# A helical minibinder against RNA polymerase subunit Rpo4

The starting design is a 70-residue minibinder with three helices, and modeling finds no reliable way to seat it on its target. That target is Rpo4, a subunit of the DNA-directed RNA polymerase of Archaeoglobi. All structures and binding outcomes here are computational predictions, and none comes from experiment.

Target sequence: MTFKEVIEFQYITVAEAKEVLEKLVEKRKEIGELSFEARKTMNYLSAVAKLDAEKARELVDELEKLPHVTREIAIKIADILPDIPDEVRVVYAKERVTLTPEQIQEILDIVKKYKN

Starting design: QEGLTVEEFLSPMEALLFFVLYLALYEENTPTETVESQIERRNSLASRIDDPVARKIFLKLASDFIKRVQ

Each trial makes one mutation in the working design, the best variant so far. Residues belong to the binder unless identified as the target's.

## Trial 1: R to A at position 48

The variant with R to A at position 48 shows essentially unchanged predicted binding. The mutation removes a long, positive side chain from the second helix, but neither version has a dependable placement from which to read contacts. R48 stays.

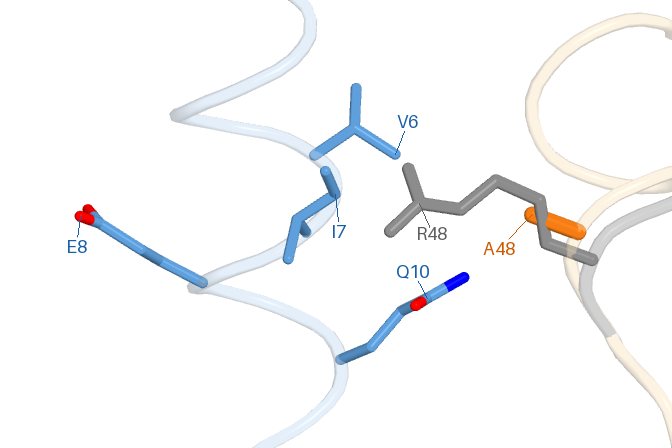
R to A at position 48, with the old side chain gray, the new one orange, and target V6, I7, E8 and Q10 blue. Here and below, any dashes link polar atoms that lie close in one sampled model; a bond that most other predictions lack is treated as absent in the text.

## Trial 2: Q to D at position 1

Against the working design, Q to D at position 1 is predicted to leave binding about the same. The new aspartate lies in the terminal loop and makes no lasting contact with the target, which may be why its charge matters little. Q1 stays.

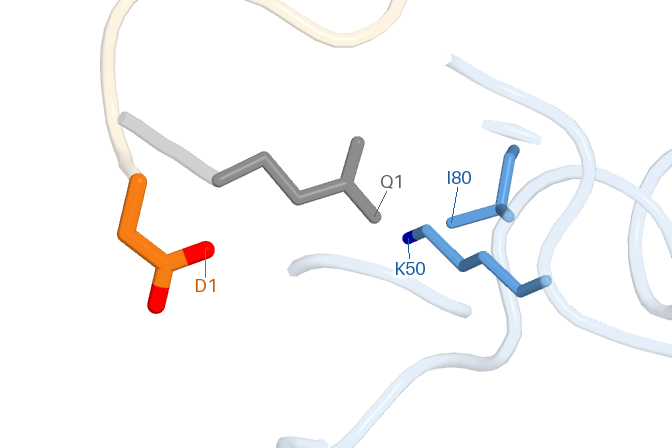
Q to D at position 1, with target K50 and I80.

## Trial 3: L to M at position 23

L to M at position 23 has little computed consequence for complex formation. One nonpolar side chain in the first helix replaces another of similar size, and the binder's placement remains uncertain. L23 is retained.

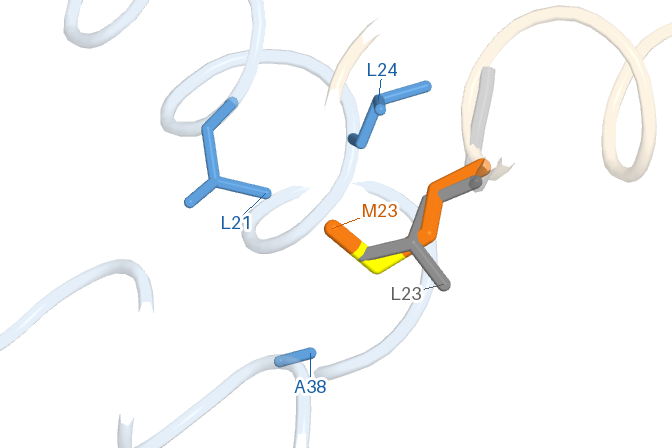
L to M at position 23, with target L21, L24 and A38.

## Trial 4: D to S at position 64

D to S at position 64 leaves predicted binding to the target much as it was. Removing this negative charge from the third helix does not settle the binder onto a site, and the mutation is set aside.

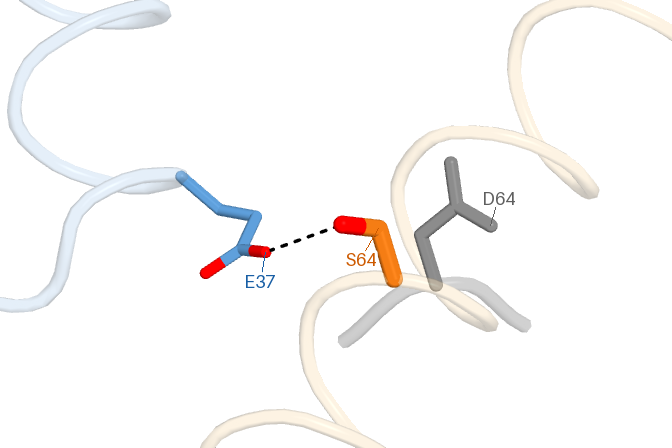
D to S at position 64, with target E37.

## Trial 5: L to S at position 23

Modeling suggests that, with L to S at position 23, the binder loses affinity. No trustworthy contacts are available to explain this. Since methionine is tolerated, the position may need nonpolar bulk, or a residue that supports a helix better than serine does. L23 stays.

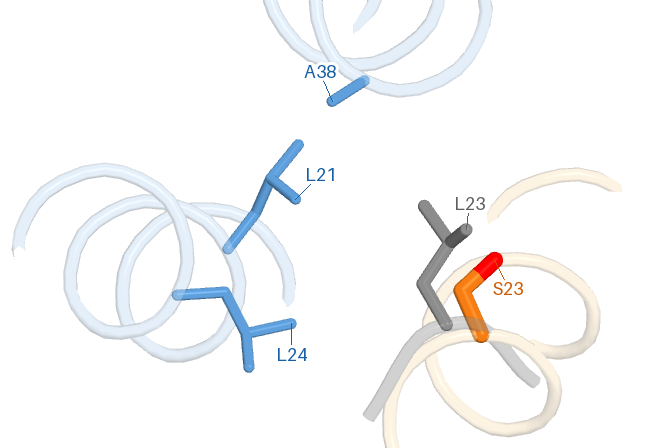
L to S at position 23, with target L21, L24 and A38.

## Trial 6: F to V at position 65

F to V at position 65 registers as roughly neutral for predicted affinity. An aromatic ring in the third helix gives way to a small, branched side chain, and the complex is poorly defined with either. The working design keeps F65.

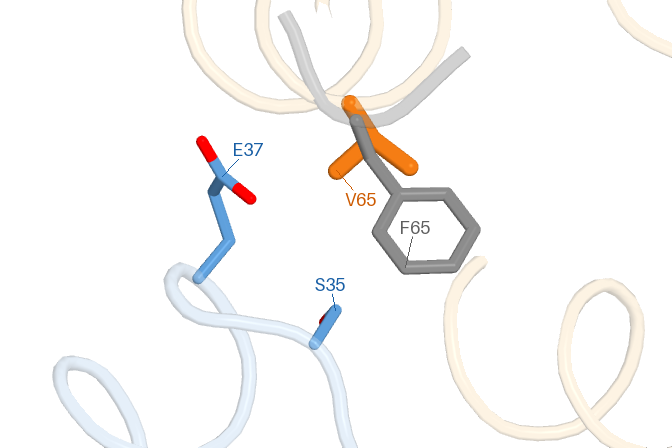
F to V at position 65, with target S35 and E37.

## Trial 7: F to W at position 65

The variant with F to W at position 65 shows about the same computed binding. A larger ring does no more to fix the binder's placement than the smaller valine, so size here seems not to be what limits this design. F65 remains.

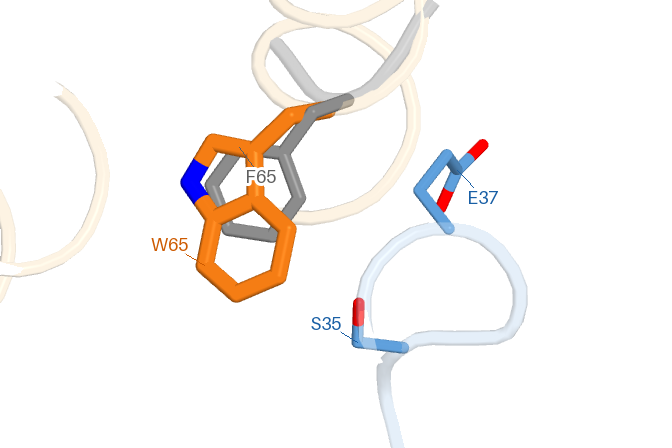
F to W at position 65, with target S35 and E37.

## Trial 8: L to K at position 17

Against the working design, L to K at position 17 is predicted to make a far better binder. A design with no settled placement now has a defined one. From the first helix, K17 forms a salt bridge with target D79, donates a hydrogen bond to the backbone of target I12, and lies against target I12, T13 and V14.

Lysine offers a hydrocarbon stem for packing and a charged tip for polar partners, which leucine cannot satisfy. That combination plausibly anchors the helix in one orientation. The mutation enters the working design.

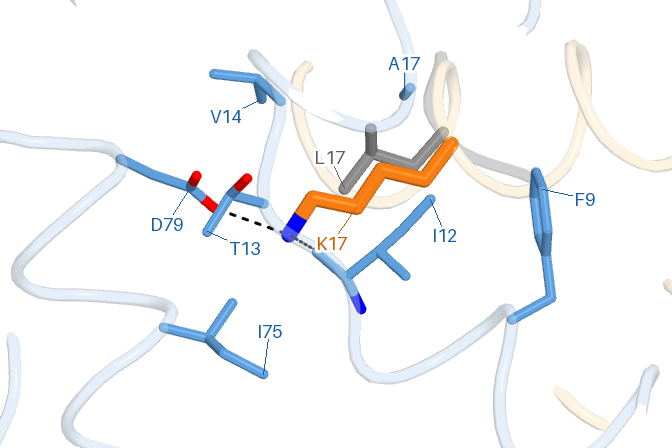
L to K at position 17, with target residues including I12, T13, V14 and D79.

## Trial 9: R to E at position 68

R to E at position 68 makes little difference to modeled complex formation. R68, in the third helix, rests against target S35, F36 and E37 and forms a salt bridge with the last. E68 puts a like charge near target E37, but still touches target S35 and F36 and gains a hydrogen bond to the latter's backbone. The changes may offset each other, or the salt bridge may contribute little. R68 stays.

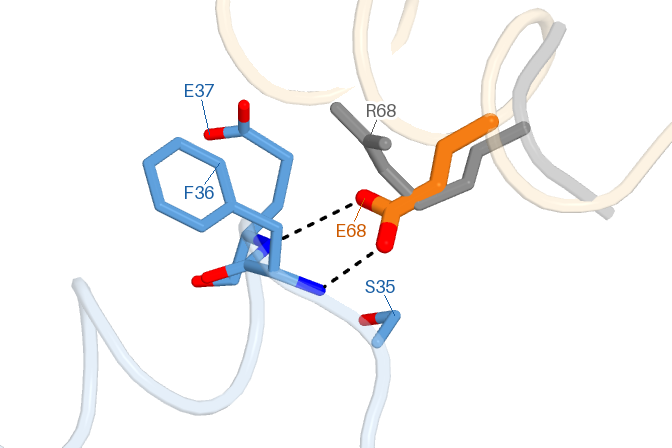
R to E at position 68, with target S35, F36 and E37.

## Trial 10: K to S at position 17

K to S at position 17 weakens predicted binding. Serine keeps the packing and backbone hydrogen bond with target I12, but loses target T13 and V14 and the salt bridge with target D79. The binder shifts: V6 and E14 find new contacts, while F9, F19 and V20 part from target I80, T41 and F9, respectively. The hydrogen bond alone appears insufficient to hold the helix in place. K17 is retained.

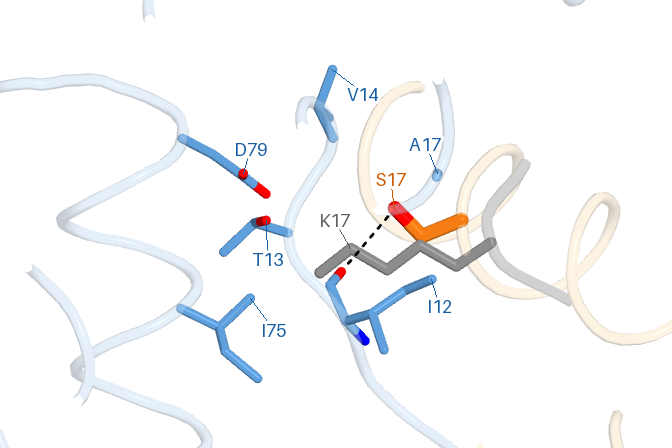
K to S at position 17, with target residues including I12, T13, V14 and D79.

## Trial 11: E to K at position 28

Modeling suggests that E to K at position 28 costs the binder affinity. Either residue, late in the first helix, forms a hydrogen bond with the backbone of target M1. Elsewhere, L10 loses its packing with target K76, and K17 with target I12. A negative side chain may better suit the target's amino terminus, although the local contacts do not establish this. E28 stays.

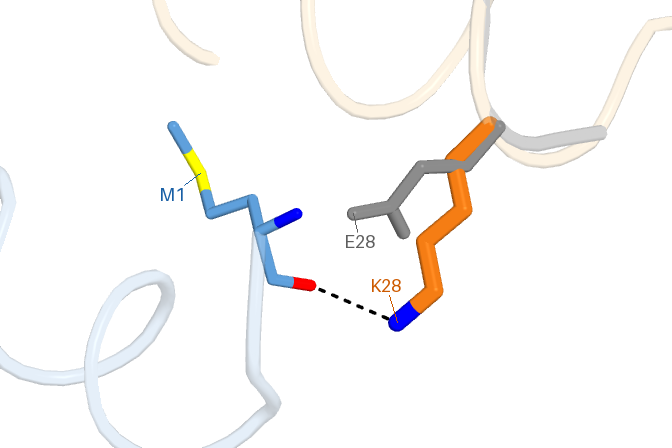
E to K at position 28, with target M1.

## Trial 12: E to R at position 7

E to R at position 7 registers no clear change in predicted affinity. Early in the first helix, E7 only grazes target K94, and R7 only grazes target V90. F9 also slips off target I80. Such marginal contact at position 7 may explain why either charge is tolerated. The mutation is not kept.

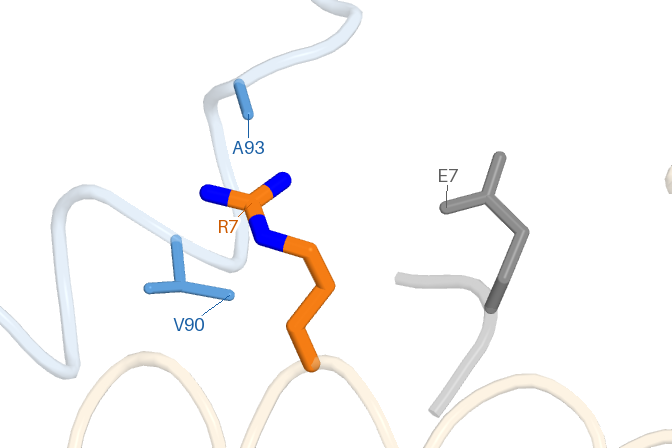
E to R at position 7, with the old binder superimposed on the new pose and target V90 and A93 shown.

## Trial 13: L to A at position 10

The variant with L to A at position 10 shows poorer predicted binding. L10 reaches from the first helix to target K76 and I80, whereas alanine holds no stable contact. F9 also loses target I80 and M13 loses target V48, though V6 picks up target I80. Leucine's bulk probably serves to cover the isoleucine and the nonpolar stem of the lysine. L10 stays.

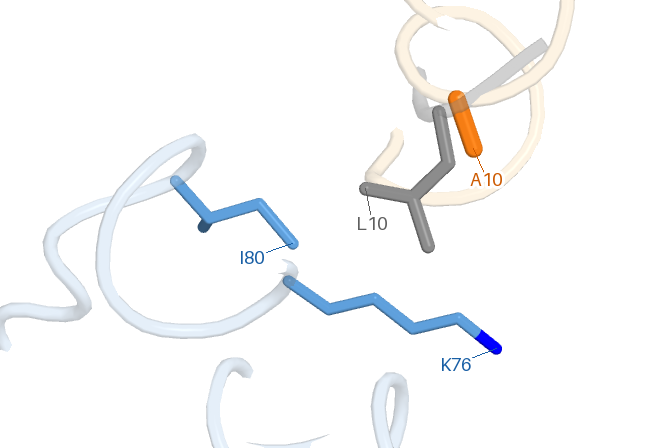
L to A at position 10, with target K76 and I80.

## Trial 14: L to H at position 4

Against the working design, L to H at position 4 is expected to give a comparable binder. L4, in the opening loop, just brushes target V90, and histidine has no steady partner. V6 and E7 gain contacts while F9, L10 and L25 lose some, apparently with little net effect. L4 remains.

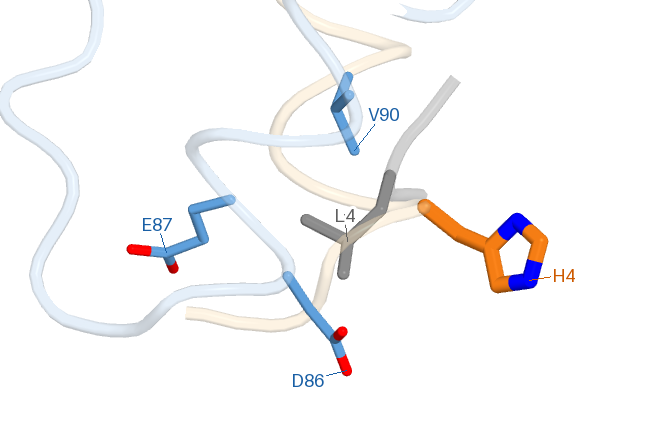
L to H at position 4, with target D86, E87 and V90.

## Trial 15: K to R at position 17

K to R at position 17 brings a large predicted loss in complex formation. Arginine keeps the salt bridge with target D79, the hydrogen bond to the backbone of target I12, and contact with target T13 and V14. It no longer packs against target I12, however. Among other rearrangements, F9 leaves target I80 and L16 leaves target T41.

These changes do not fully explain the size of the loss. The broad guanidinium group may fit poorly where lysine's compact tip sits. Since even serine costs less, shape seems to matter alongside charge. K17 stays.

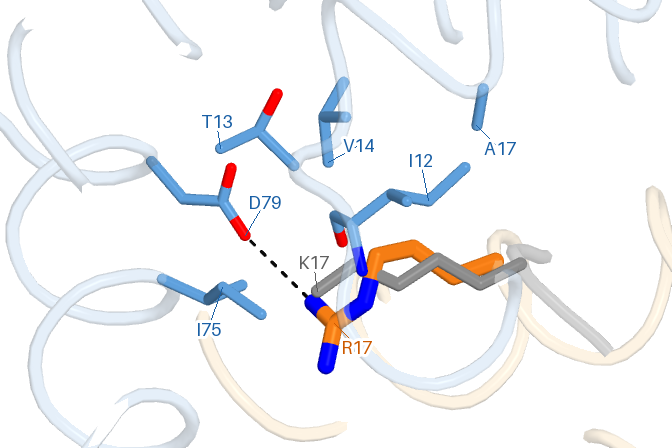
K to R at position 17, with target residues including I12, T13, V14 and D79.

## Trial 16: F to R at position 9

F to R at position 9 strengthens predicted binding. F9, in the first helix, leans on target I80. Arginine preserves that contact and adds a hydrogen bond to the same residue's backbone, which a phenyl ring cannot offer. Nearby, V6 gains target I80 and E87, and E7 gains target V90. Those neighboring gains also occur in trials 14 and 15 without an overall benefit, so the hydrogen bond is the likelier cause. R9 joins K17 in the working design.

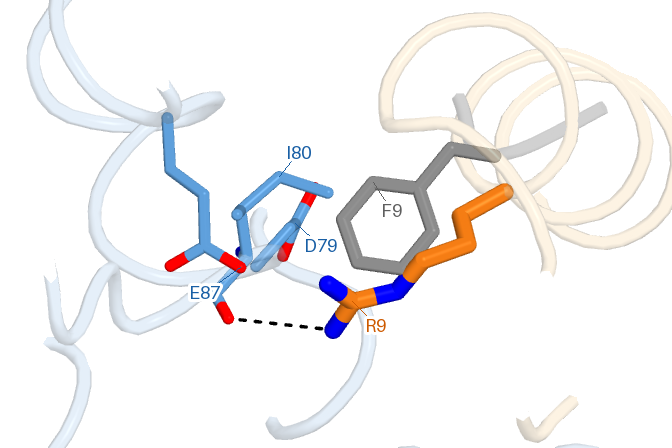
F to R at position 9, with target D79, I80 and E87.

## Trial 17: F to T at position 19

Modeling suggests that, with F to T at position 19, the binder loses a great deal of affinity. The ring of F19 extends from the first helix across target E37 and T41, while threonine makes no persistent contact. L23, K60 and L61 gain contacts, but V20 loses target F9, A24 loses target L24, and R48 loses its hydrogen bond to the backbone of target V6. Removing the ring seems to disturb the fit well beyond its own site. F19 is retained.

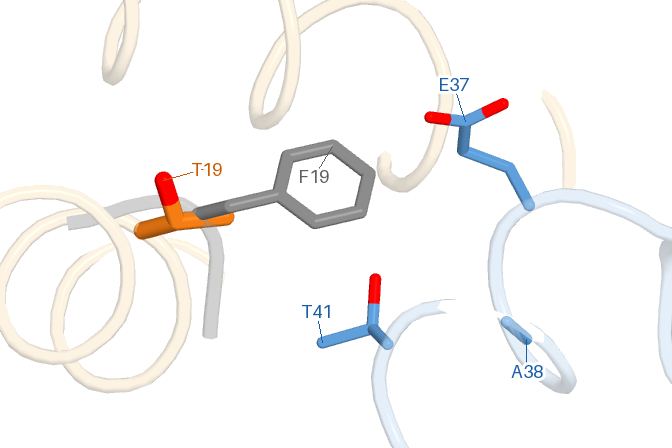
F to T at position 19, with target E37, A38 and T41.

## Trial 18: L to A at position 16

L to A at position 16 registers as a gain in predicted affinity. L16, in the first helix, touches target T41, Y44 and L45. Alanine keeps the latter two, and a hydrogen bond appears between the backbone of M13 and target Y44. The smaller, helix-favoring residue may give the tyrosine room to approach the binder's main chain. A16 is carried forward.

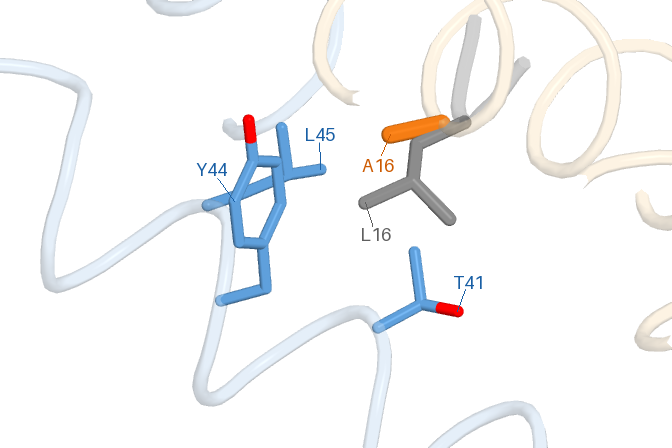
L to A at position 16, with target T41, Y44 and L45.

## Trial 19: F to Y at position 19

The variant with F to Y at position 19 shows poorer computed binding. Tyrosine still covers target E37 and T41, but A16 loses target L45, and L61 and D64 lose their packing with target E37. The added hydroxyl may be hard to accommodate. Together with the threonine result, this suggests a site suited to a nonpolar ring. F19 stays.

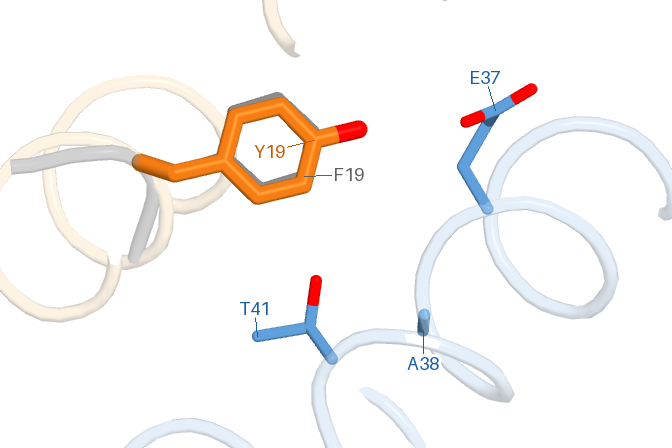
F to Y at position 19, with target E37, A38 and T41.

## The final design

The best design carries L to K at position 17, F to R at position 9 and L to A at position 16. It is predicted to bind far better than the start, and its interface is modeled with confidence.

Final sequence: QEGLTVEERLSPMEAAKFFVLYLALYEENTPTETVESQIERRNSLASRIDDPVARKIFLKLASDFIKRVQ

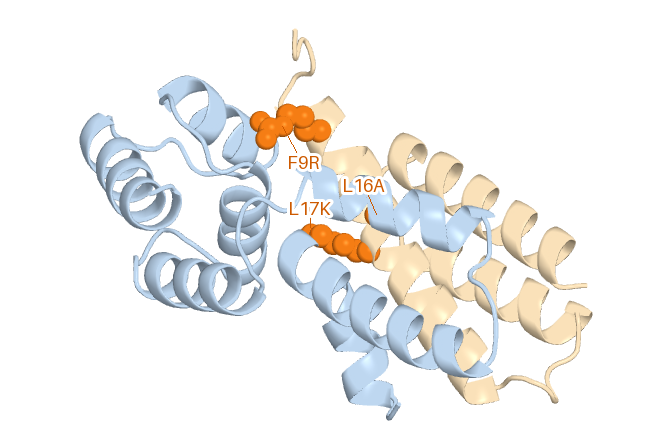
The whole final complex, with the target pale blue, the binder pale orange, and side chains that differ from the start as orange spheres.

## What Rpo4 wants from a binder

The predictions favor an interface carried by the first helix and anchored by lysine at position 17, which engages target D79 and the backbone of target I12. Leucine, serine and arginine all fare worse there. Arginine is favored at position 9, where it both covers target I80 and bonds to its backbone. At the helix's other end, glutamate is preferred to lysine at position 28, beside target M1.

Among the nonpolar positions, the favored size depends on the site. The models prefer leucine to alanine at position 10, against target K76 and I80, but alanine to leucine at position 16, against target Y44 and L45. Position 19 does best with phenylalanine over target E37 and T41. Position 23, which finally rests on target A38, accepts leucine or methionine, though it is tested only before the binder has a defined placement.

Positions 4, 7 and 68 tolerate the mutations tried. The neutral results at positions 1, 48, 64 and 65 say less, because they come from the unsettled starting design, and the last three touch the target in the final complex. The predictions chiefly advise against replacing K17, shrinking or hydroxylating F19, trimming L10, restoring leucine at position 16, placing serine at position 23, or reversing the charge of E28.